Scientist: How does a binder cover exposed aromatic and aliphatic side chains on a helical surface while accommodating the charges around them? That is the problem at this site on Enterocin A Immunity, from Streptococcus.

The target sequence is: MGKLVKEDLLNNVYDLVLSAETKEEERQVLLVFKNAVEAGKDFDKSVEKLASDLRKIGVKNISEKTKMSPNVNDFYKKISSYGLFEENLARGLAATGVIFH

The starting minibinder is: SERARERERERQRERERARKRDAGVPRGSPEYLRALRELQRAVRRIQRAAAAGAYSKVKRRLLNRLARKVNSGKLSLAEVRFLLSLIHDLFP

Predicted complex (target, then binder):
């Protein structure tokens, strides 16, 4: 993953960890992700695990008739399209190349 | 289990009630200022440890975001107390 995308995603995670609006179960999976990245684990795999953990919380929320925090939900949507996000960034660079027609 | 789910729901309701109570405390009150000063002192101690090399680059970025949040002037007492409860776990 590109350095700018990686740092932006980490900054989102930091903000979610520091927000009182984040539910404790959500905060714990975000902290697991932060600690994995800090330990030097594979970033792409760590992001996929975070997305999976948040998805499990989402499924549990449906059965318990609760809701995911709005800020975490927005973040989840971003990381669930992780491969699409990278592809759209690359397409943006190609569209900038329109200058070279 | 049902018992574990019930305990978690009760804890969440209690936290929400506490946040509502603390949200009404004026930022100029002695209670607020004591809590904010405690949080500021904790952040300064962590910043000194970071300058001495105690923390990874990832933790230093988290620290920078925490410091901006603490110095924003926009935290309620509820948020100050939340960060106080969290800061030890983030920066052991």
């Amino acid at each position: 993953m590109g350095k700018l995308v990686k740092e932006d995603l980490l900054n989102n995670v930091y903000d979610l960890v520091l927000s009182a609006e984040t539910k404790e179960e959500e905060r714990q999976v975000l902290l697991v992700f932060k600690n994995a990245v800090e330990a030097g684990k594979d970033f792409d795999k760590s992001v996929e695990k975070l997305a999976s953990d948040l998805r499990k919380i989402g499924v549990k929320n449906i059965s318990e008739k609760t809701k995911m925090s709005p800020n975490v939900n927005d973040f989840y949507k971003k990381i669930s399209s992780y491969g699409l996000f990278e592809e759209n960034l690359a397409r943006g660079l190609a569209a900038t190349g329109v200058i070279f027609h | 289990s049902e018992r574990a789910r019930e305990r978690e729901r009760e804890r969440q309701r209690e936290r929400e009630r506490a946040r509502k109570r603390d949200a009404g405390v004026p930022r100029g009150s002695p209670e607020y200022l004591r809590a904010l000063r405690e949080l500021q002192r904790a952040v300064r101690r962590i910043q000194r440890a970071a300058a001495a090399g105690a923390y990874s680059k990832v933790k230093r970025r988290l620290l920078n975001r925490l410091a901006r949040k603490v110095n924003s002037g926009k935290l309620s007492l509820a948020e100050v107390r939340f960060l106080l409860s969290l800061i030890h776990d983030l920066f052991p």

Colleague: Every structure and binding outcome we discuss is computed, not measured. At the start, the binder's third and fourth helices lie across target Y14 and L18, with target D15 and E38 nearby.

Scientist: In binder helix 3, R61 and R65 both touch target Y14 and form salt bridges with target E7 and D15, respectively. R65 also meets target N11. Is R61->E + R65->L bad news for binding?

Colleague: Yes, very bad news in the prediction. No reliable bound arrangement emerges. Removing both positive charges and adding an acid beside an acidic surface is a plausible cause, though the swaps cannot be judged separately.

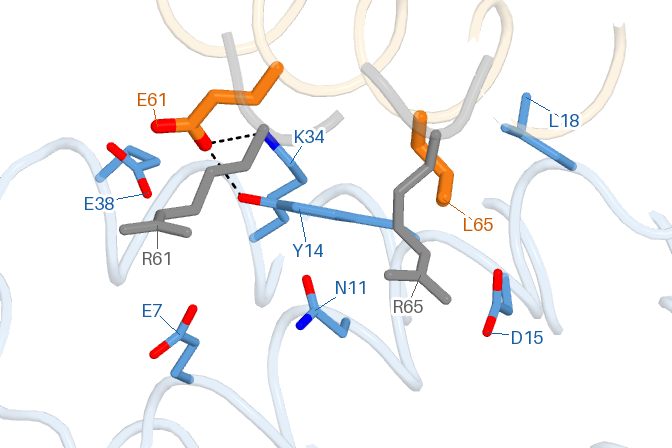
R61->E + R65->L near target E7, N11, Y14 and D15, with old side chains gray, new ones orange and target residues blue. Each close-up shows one of several predicted models, with close polar atoms joined by dashes; a bond that most other predictions lack is treated as absent in the text.

Scientist: Binder R5, in helix 1, has no steady contact with the target. How do you rate R5->A?

Colleague: Neutral for predicted binding, most likely. The alanine rests against target E64, but a methyl group probably buries too little to matter. The starting design stays.

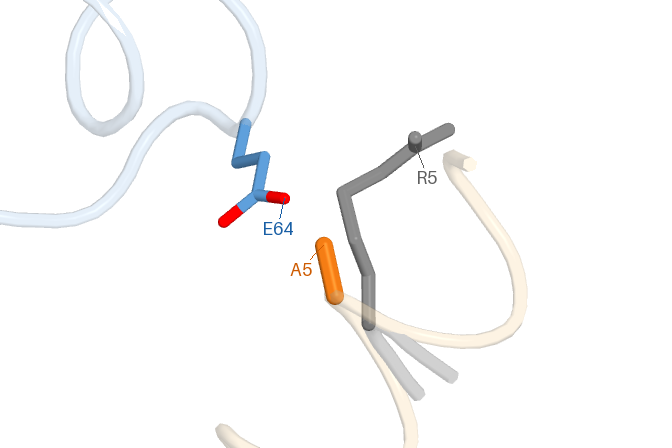
R5->A beside target E64, with the old binder overlaid on the new pose.

Scientist: Binder E8, in the same helix, also lacks a lasting partner. Is E8->G tolerated without loss of affinity?

Colleague: Yes, and predicted affinity even improves, making this the best design so far. Glycine makes no steady contact, but binder R5 gains a salt bridge with target E64. Removing a neighbouring acid may free that arginine.

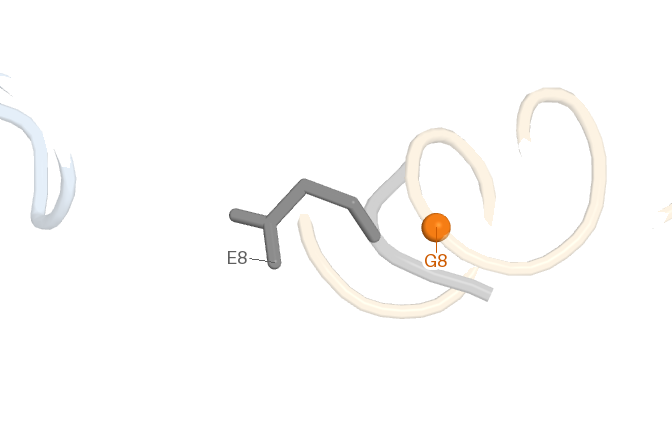
E8->G, with no target residue near enough to draw.

Scientist: Binder L84, in helix 4, does not engage the target. What is your verdict on L84->Y: a help, a hindrance or neither?

Colleague: Neither, really, by the prediction, so the candidate is set aside. Tyrosine finds no partner either, which may explain it. The bridge from binder R5 to target E64 disappears without evident cost.

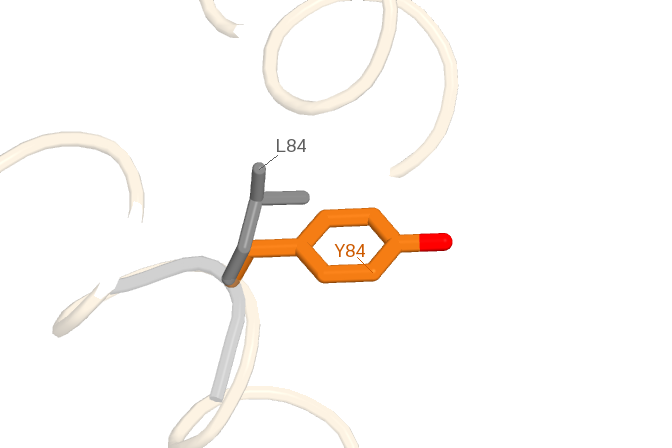
L84->Y, with no target residue within drawing range.

Scientist: Binder L86, in helix 4, only grazes target V17, L18 and R27. Will the target be bound less tightly after L86->W?

Colleague: Yes, far less tightly, the prediction says. The binder can no longer be placed with confidence. The large indole ring probably needs more room than this position offers.

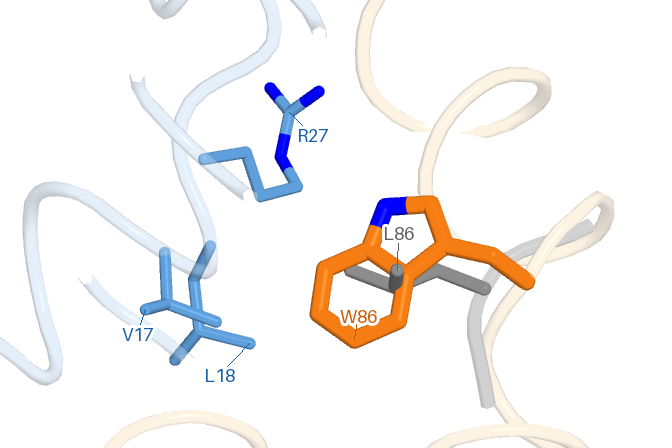
L86->W with target V17, L18 and R27.

Scientist: Binder K59, in helix 3, lies against target E38. Is K59->H bad news?

Colleague: Yes, it is bad news for modelled binding. Histidine still touches E38 and even hydrogen-bonds to it, so the contacts do not explain the loss.

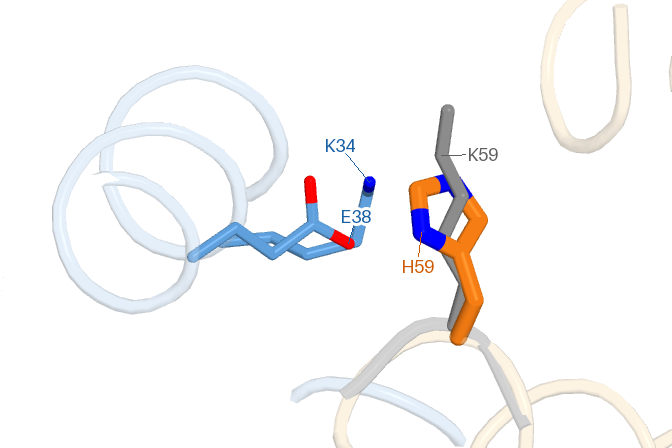
K59->H near target K34 and E38.

Scientist: Rate R15->F, in binder helix 1, where the arginine has no stable hold on the target.

Colleague: Beneficial, most likely, with a large predicted gain. It joins E8->G in the best design so far. Phenylalanine settles against A20 in a target loop, and binder L90 reaches target V17, while binder R5 loses target E64 and binder F82 loses target S19. A nonpolar ring plausibly covers alanine's methyl group better than a charged side chain can.

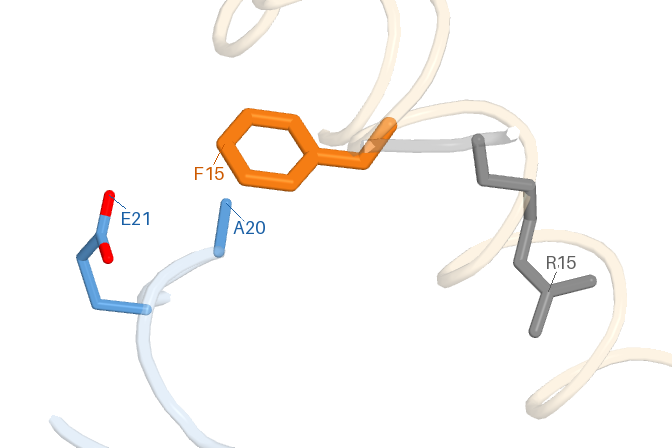
R15->F near target A20 and E21, with the old binder overlaid on the new pose.

Scientist: S56, in a binder loop, touches and hydrogen-bonds to target E38. Is S56->F tolerated?

Colleague: Yes, with computed affinity about unchanged, though it is not kept. Phenylalanine finds no steady partner, and binder V58 loses target Y14, K34 and V37. The contacts leave unexplained why this costs so little.

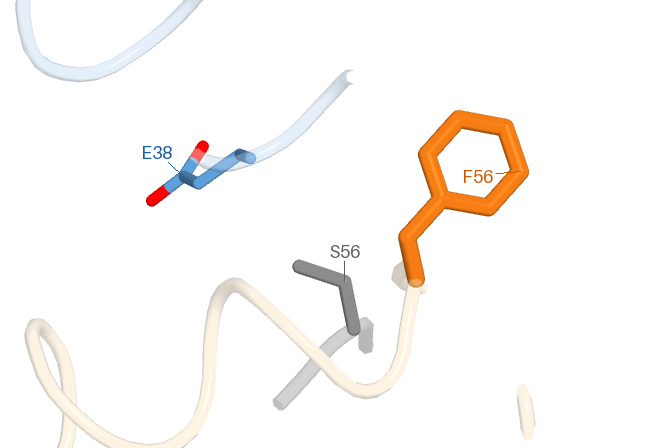
S56->F beside target E38.

Scientist: Binder R61 now touches only target Y14, and binder L84 still has no partner. What is your verdict on R61->L + L84->Y?

Colleague: A help, as predicted, and both swaps enter the best design so far. Leucine keeps the Y14 contact, tyrosine stays off the interface, and binder K59 gains a salt bridge with target E38. Since L84->Y alone is neutral in an earlier background, R61->L is the likelier contributor, perhaps by covering the ring without burying a charge.

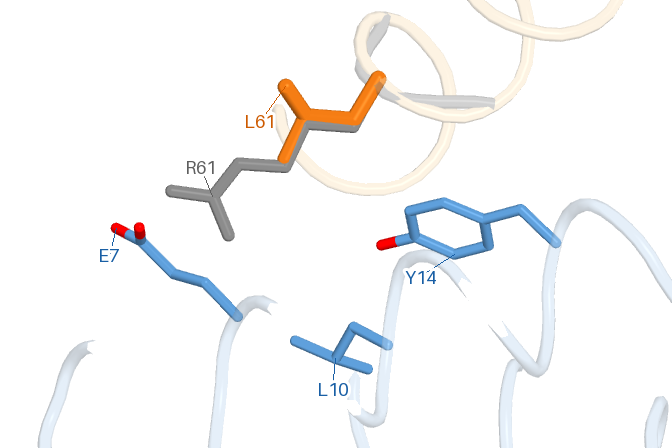
R61->L with target E7, L10 and Y14.

Scientist: Binder F82, in helix 4, rests on target A20 and R27. Will binding be looser after F82->R?

Colleague: Yes, it is expected to be far looser. Arginine forms a salt bridge with target E24 but sits close to the positive R27. Among other shifts, binder Q12 loses target E24 and binder L86 loses target L18. Repulsion and lost aromatic packing probably outweigh the new bridge.

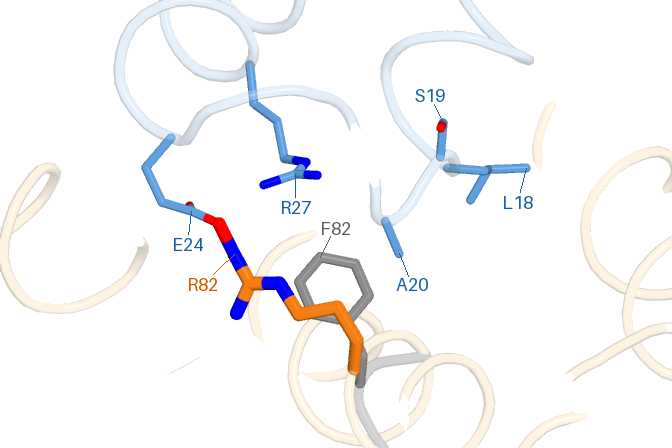
F82->R among target A20, E24 and R27.

Scientist: Binder L66 and L86, from helices 3 and 4, both meet target L18. Is L66->F + L86->S bad news?

Colleague: No, neither good nor bad in the prediction. Phenylalanine keeps the L18 contact, serine has no steady partner, and binder L90 loses target V17, while binder R9 gains target E24. The larger ring might offset the smaller serine, but neither swap is tested alone.

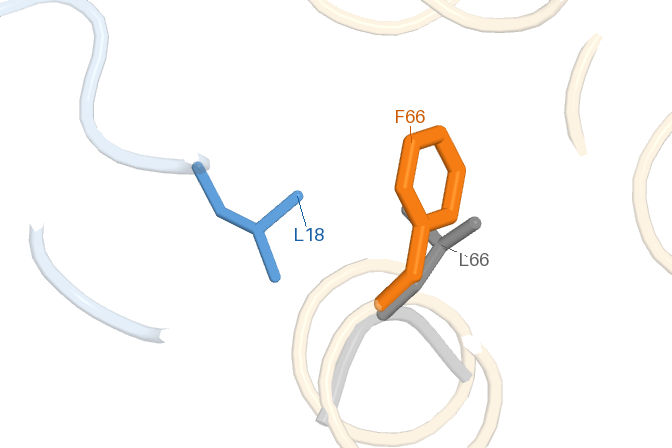
L66->F beside target L18.

Scientist: In helix 3, binder V58 nestles among target Y14, K34, V37 and E38, and binder L61 touches Y14. How do you rate V58->A + L61->F?

Colleague: Harmful to predicted binding, most likely. Phenylalanine still meets Y14, but alanine reaches only E38. That acid also loses its packing with binder S56 and its bridge with binder K59. An underfilled space at position 58 is a reasonable suspect, although the new ring may share the blame.

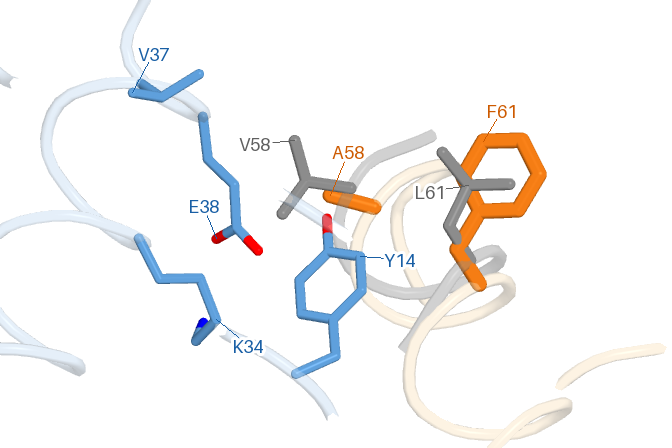
V58->A + L61->F with target Y14, K34, V37 and E38.

Scientist: Binder L83, in helix 4, leans on target L18. Is L83->V tolerated without loss of affinity?

Colleague: Yes, modelled affinity is about unchanged. The shorter valine only brushes L18, perhaps affordable because other binder side chains surround that leucine.

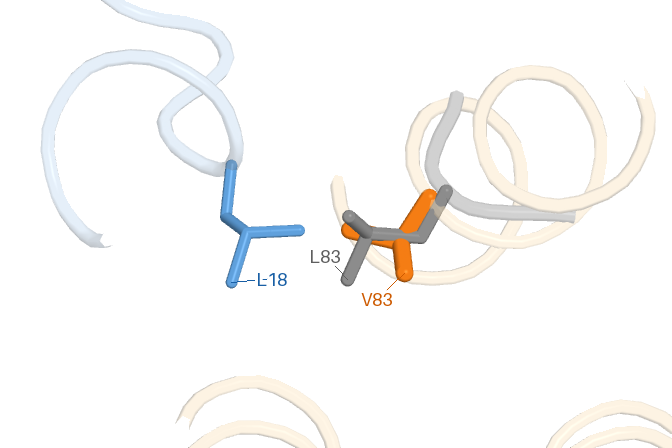
L83->V beside target L18.

Scientist: Binder K59 has its salt bridge to target E38. Is K59->D a help, a hindrance or neither?

Colleague: Neither, really, for predicted binding. Aspartate sits near the like-charged E38 but pairs with target K34, while binder L62 gains K34 and binder L90 gains target L31. With opposite charges adjacent on the target, either sign can apparently find a partner.

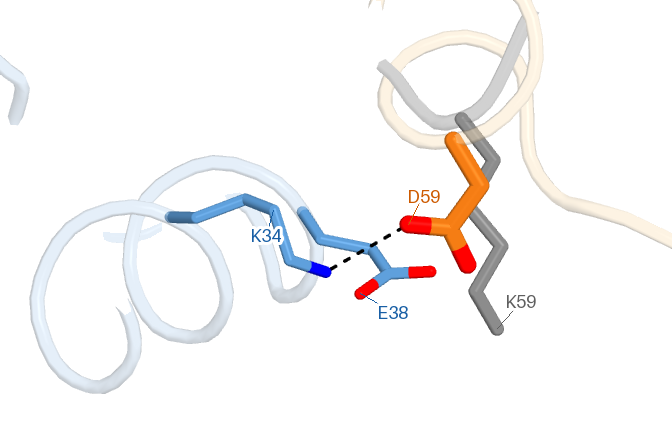
K59->D near target K34 and E38.

Scientist: Binder V58 still meets target Y14, K34, V37 and E38, and binder L66 meets target L18. Will the target be held less tightly after V58->Q + L66->V?

Colleague: No, about equally tightly, as computed. Glutamine touches E38 and makes a backbone hydrogen bond with Y14, and valine keeps L18. Binder S56 loses its hold on E38, and binder K59 its salt bridge. The new hydrogen bond may compensate.

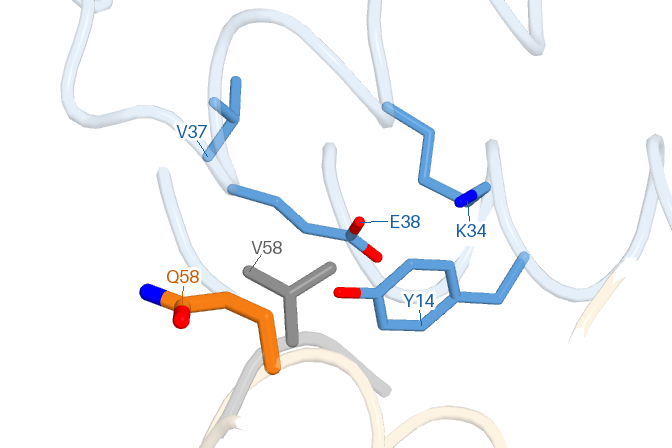
V58->Q among target Y14, K34, V37 and E38.

Scientist: Binder R9, in helix 1, just skims target E24. Is R9->S bad news?

Colleague: No, the prediction is neither good nor bad. Serine skims E24 too, suggesting that the arginine's charge contributes little there.

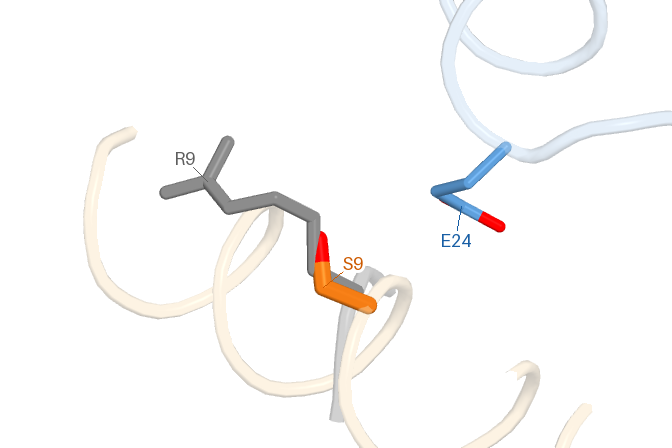
R9->S near target E24.

Scientist: Binder E79, in helix 4, sits close to another acid, target E21. Rate E79->K.

Colleague: Neutral, most likely, for modelled affinity. Lysine turns the like-charge encounter into a salt bridge, but water may screen these charges enough that little is gained.

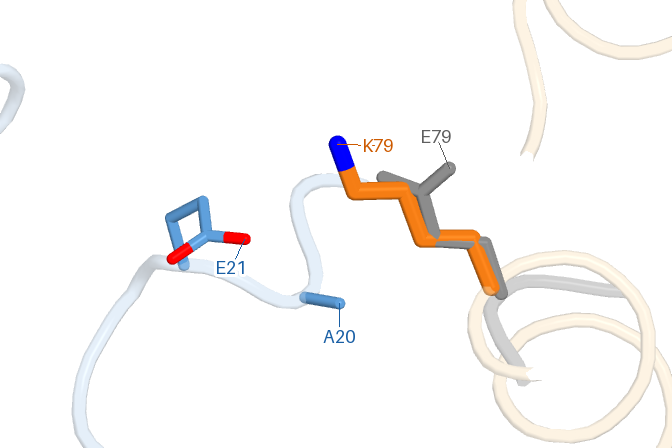
E79->K with target A20 and E21.

Scientist: In helix 1, binder R5 now touches target Q28, and binder R19 forms a salt bridge with target E21. Is R5->S + R19->N tolerated?

Colleague: Yes, with expected affinity much the same. Neither replacement holds a contact, and binder Q12 slips off target E24, so these interactions seem dispensable.

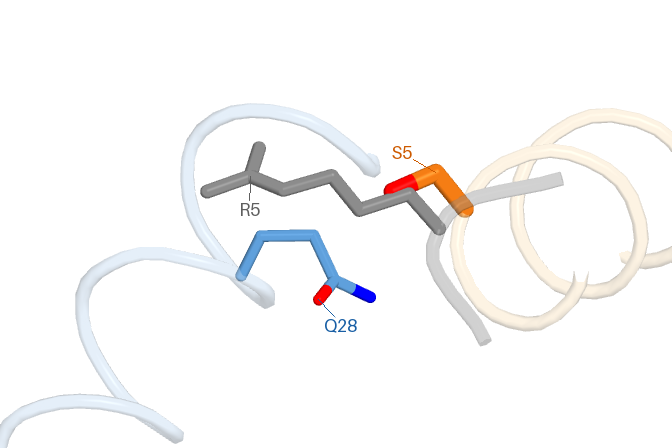
R5->S near target Q28.

Scientist: Binder F82 still lies on target A20 and R27. What is your verdict on F82->W?

Colleague: Neither help nor hindrance, in the prediction. Tryptophan keeps both partners and adds target L18 and S19. Elsewhere, binder S56 loses target E38, and binder V58 trades packing on target Y14 for a backbone hydrogen bond. There seems to be room for a larger aromatic, without net reward.

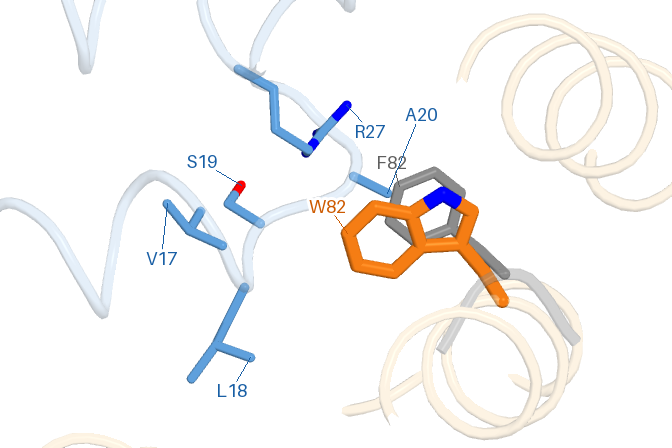
F82->W with target L18, S19, A20 and R27.

Scientist: Which design is best overall?

Colleague: The one carrying E8->G + R15->F + R61->L + L84->Y. It is predicted to bind far better than the start, with a confidently modelled interface.

Its sequence is: SERARERGRERQREFERARKRDAGVPRGSPEYLRALRELQRAVRRIQRAAAAGAYSKVKRLLLNRLARKVNSGKLSLAEVRFLYSLIHDLFP

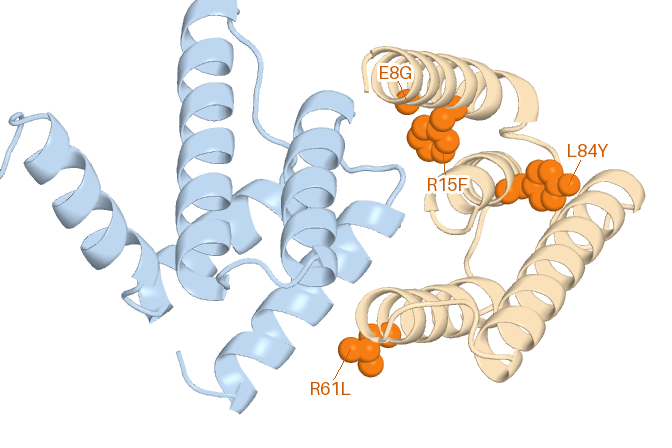
The whole final complex, with the target pale blue, the binder pale orange and side chains that differ from the start as orange spheres.

Scientist: So what does this target want from a binder?

Colleague: The predictions favor nonpolar cover over target Y14, L18 and A20. Binder V58, L61 and L62 gather around Y14, while binder L62, L66, L83 and L86 surround L18. At A20 they favor aromatics: phenylalanine at binder position 15, and phenylalanine or tryptophan at 82. Around this core, binder R65 pairs with target D15, and binder S56 and K59 meet target E38, although S56 is replaceable and position 59 also accepts aspartate.

They disfavor tryptophan at binder position 86, arginine at 82 and histidine at 59, along with the pairs R61->E + R65->L and V58->A + L61->F. Overall, they favor well-fitted hydrophobic side chains more consistently than extra salt bridges.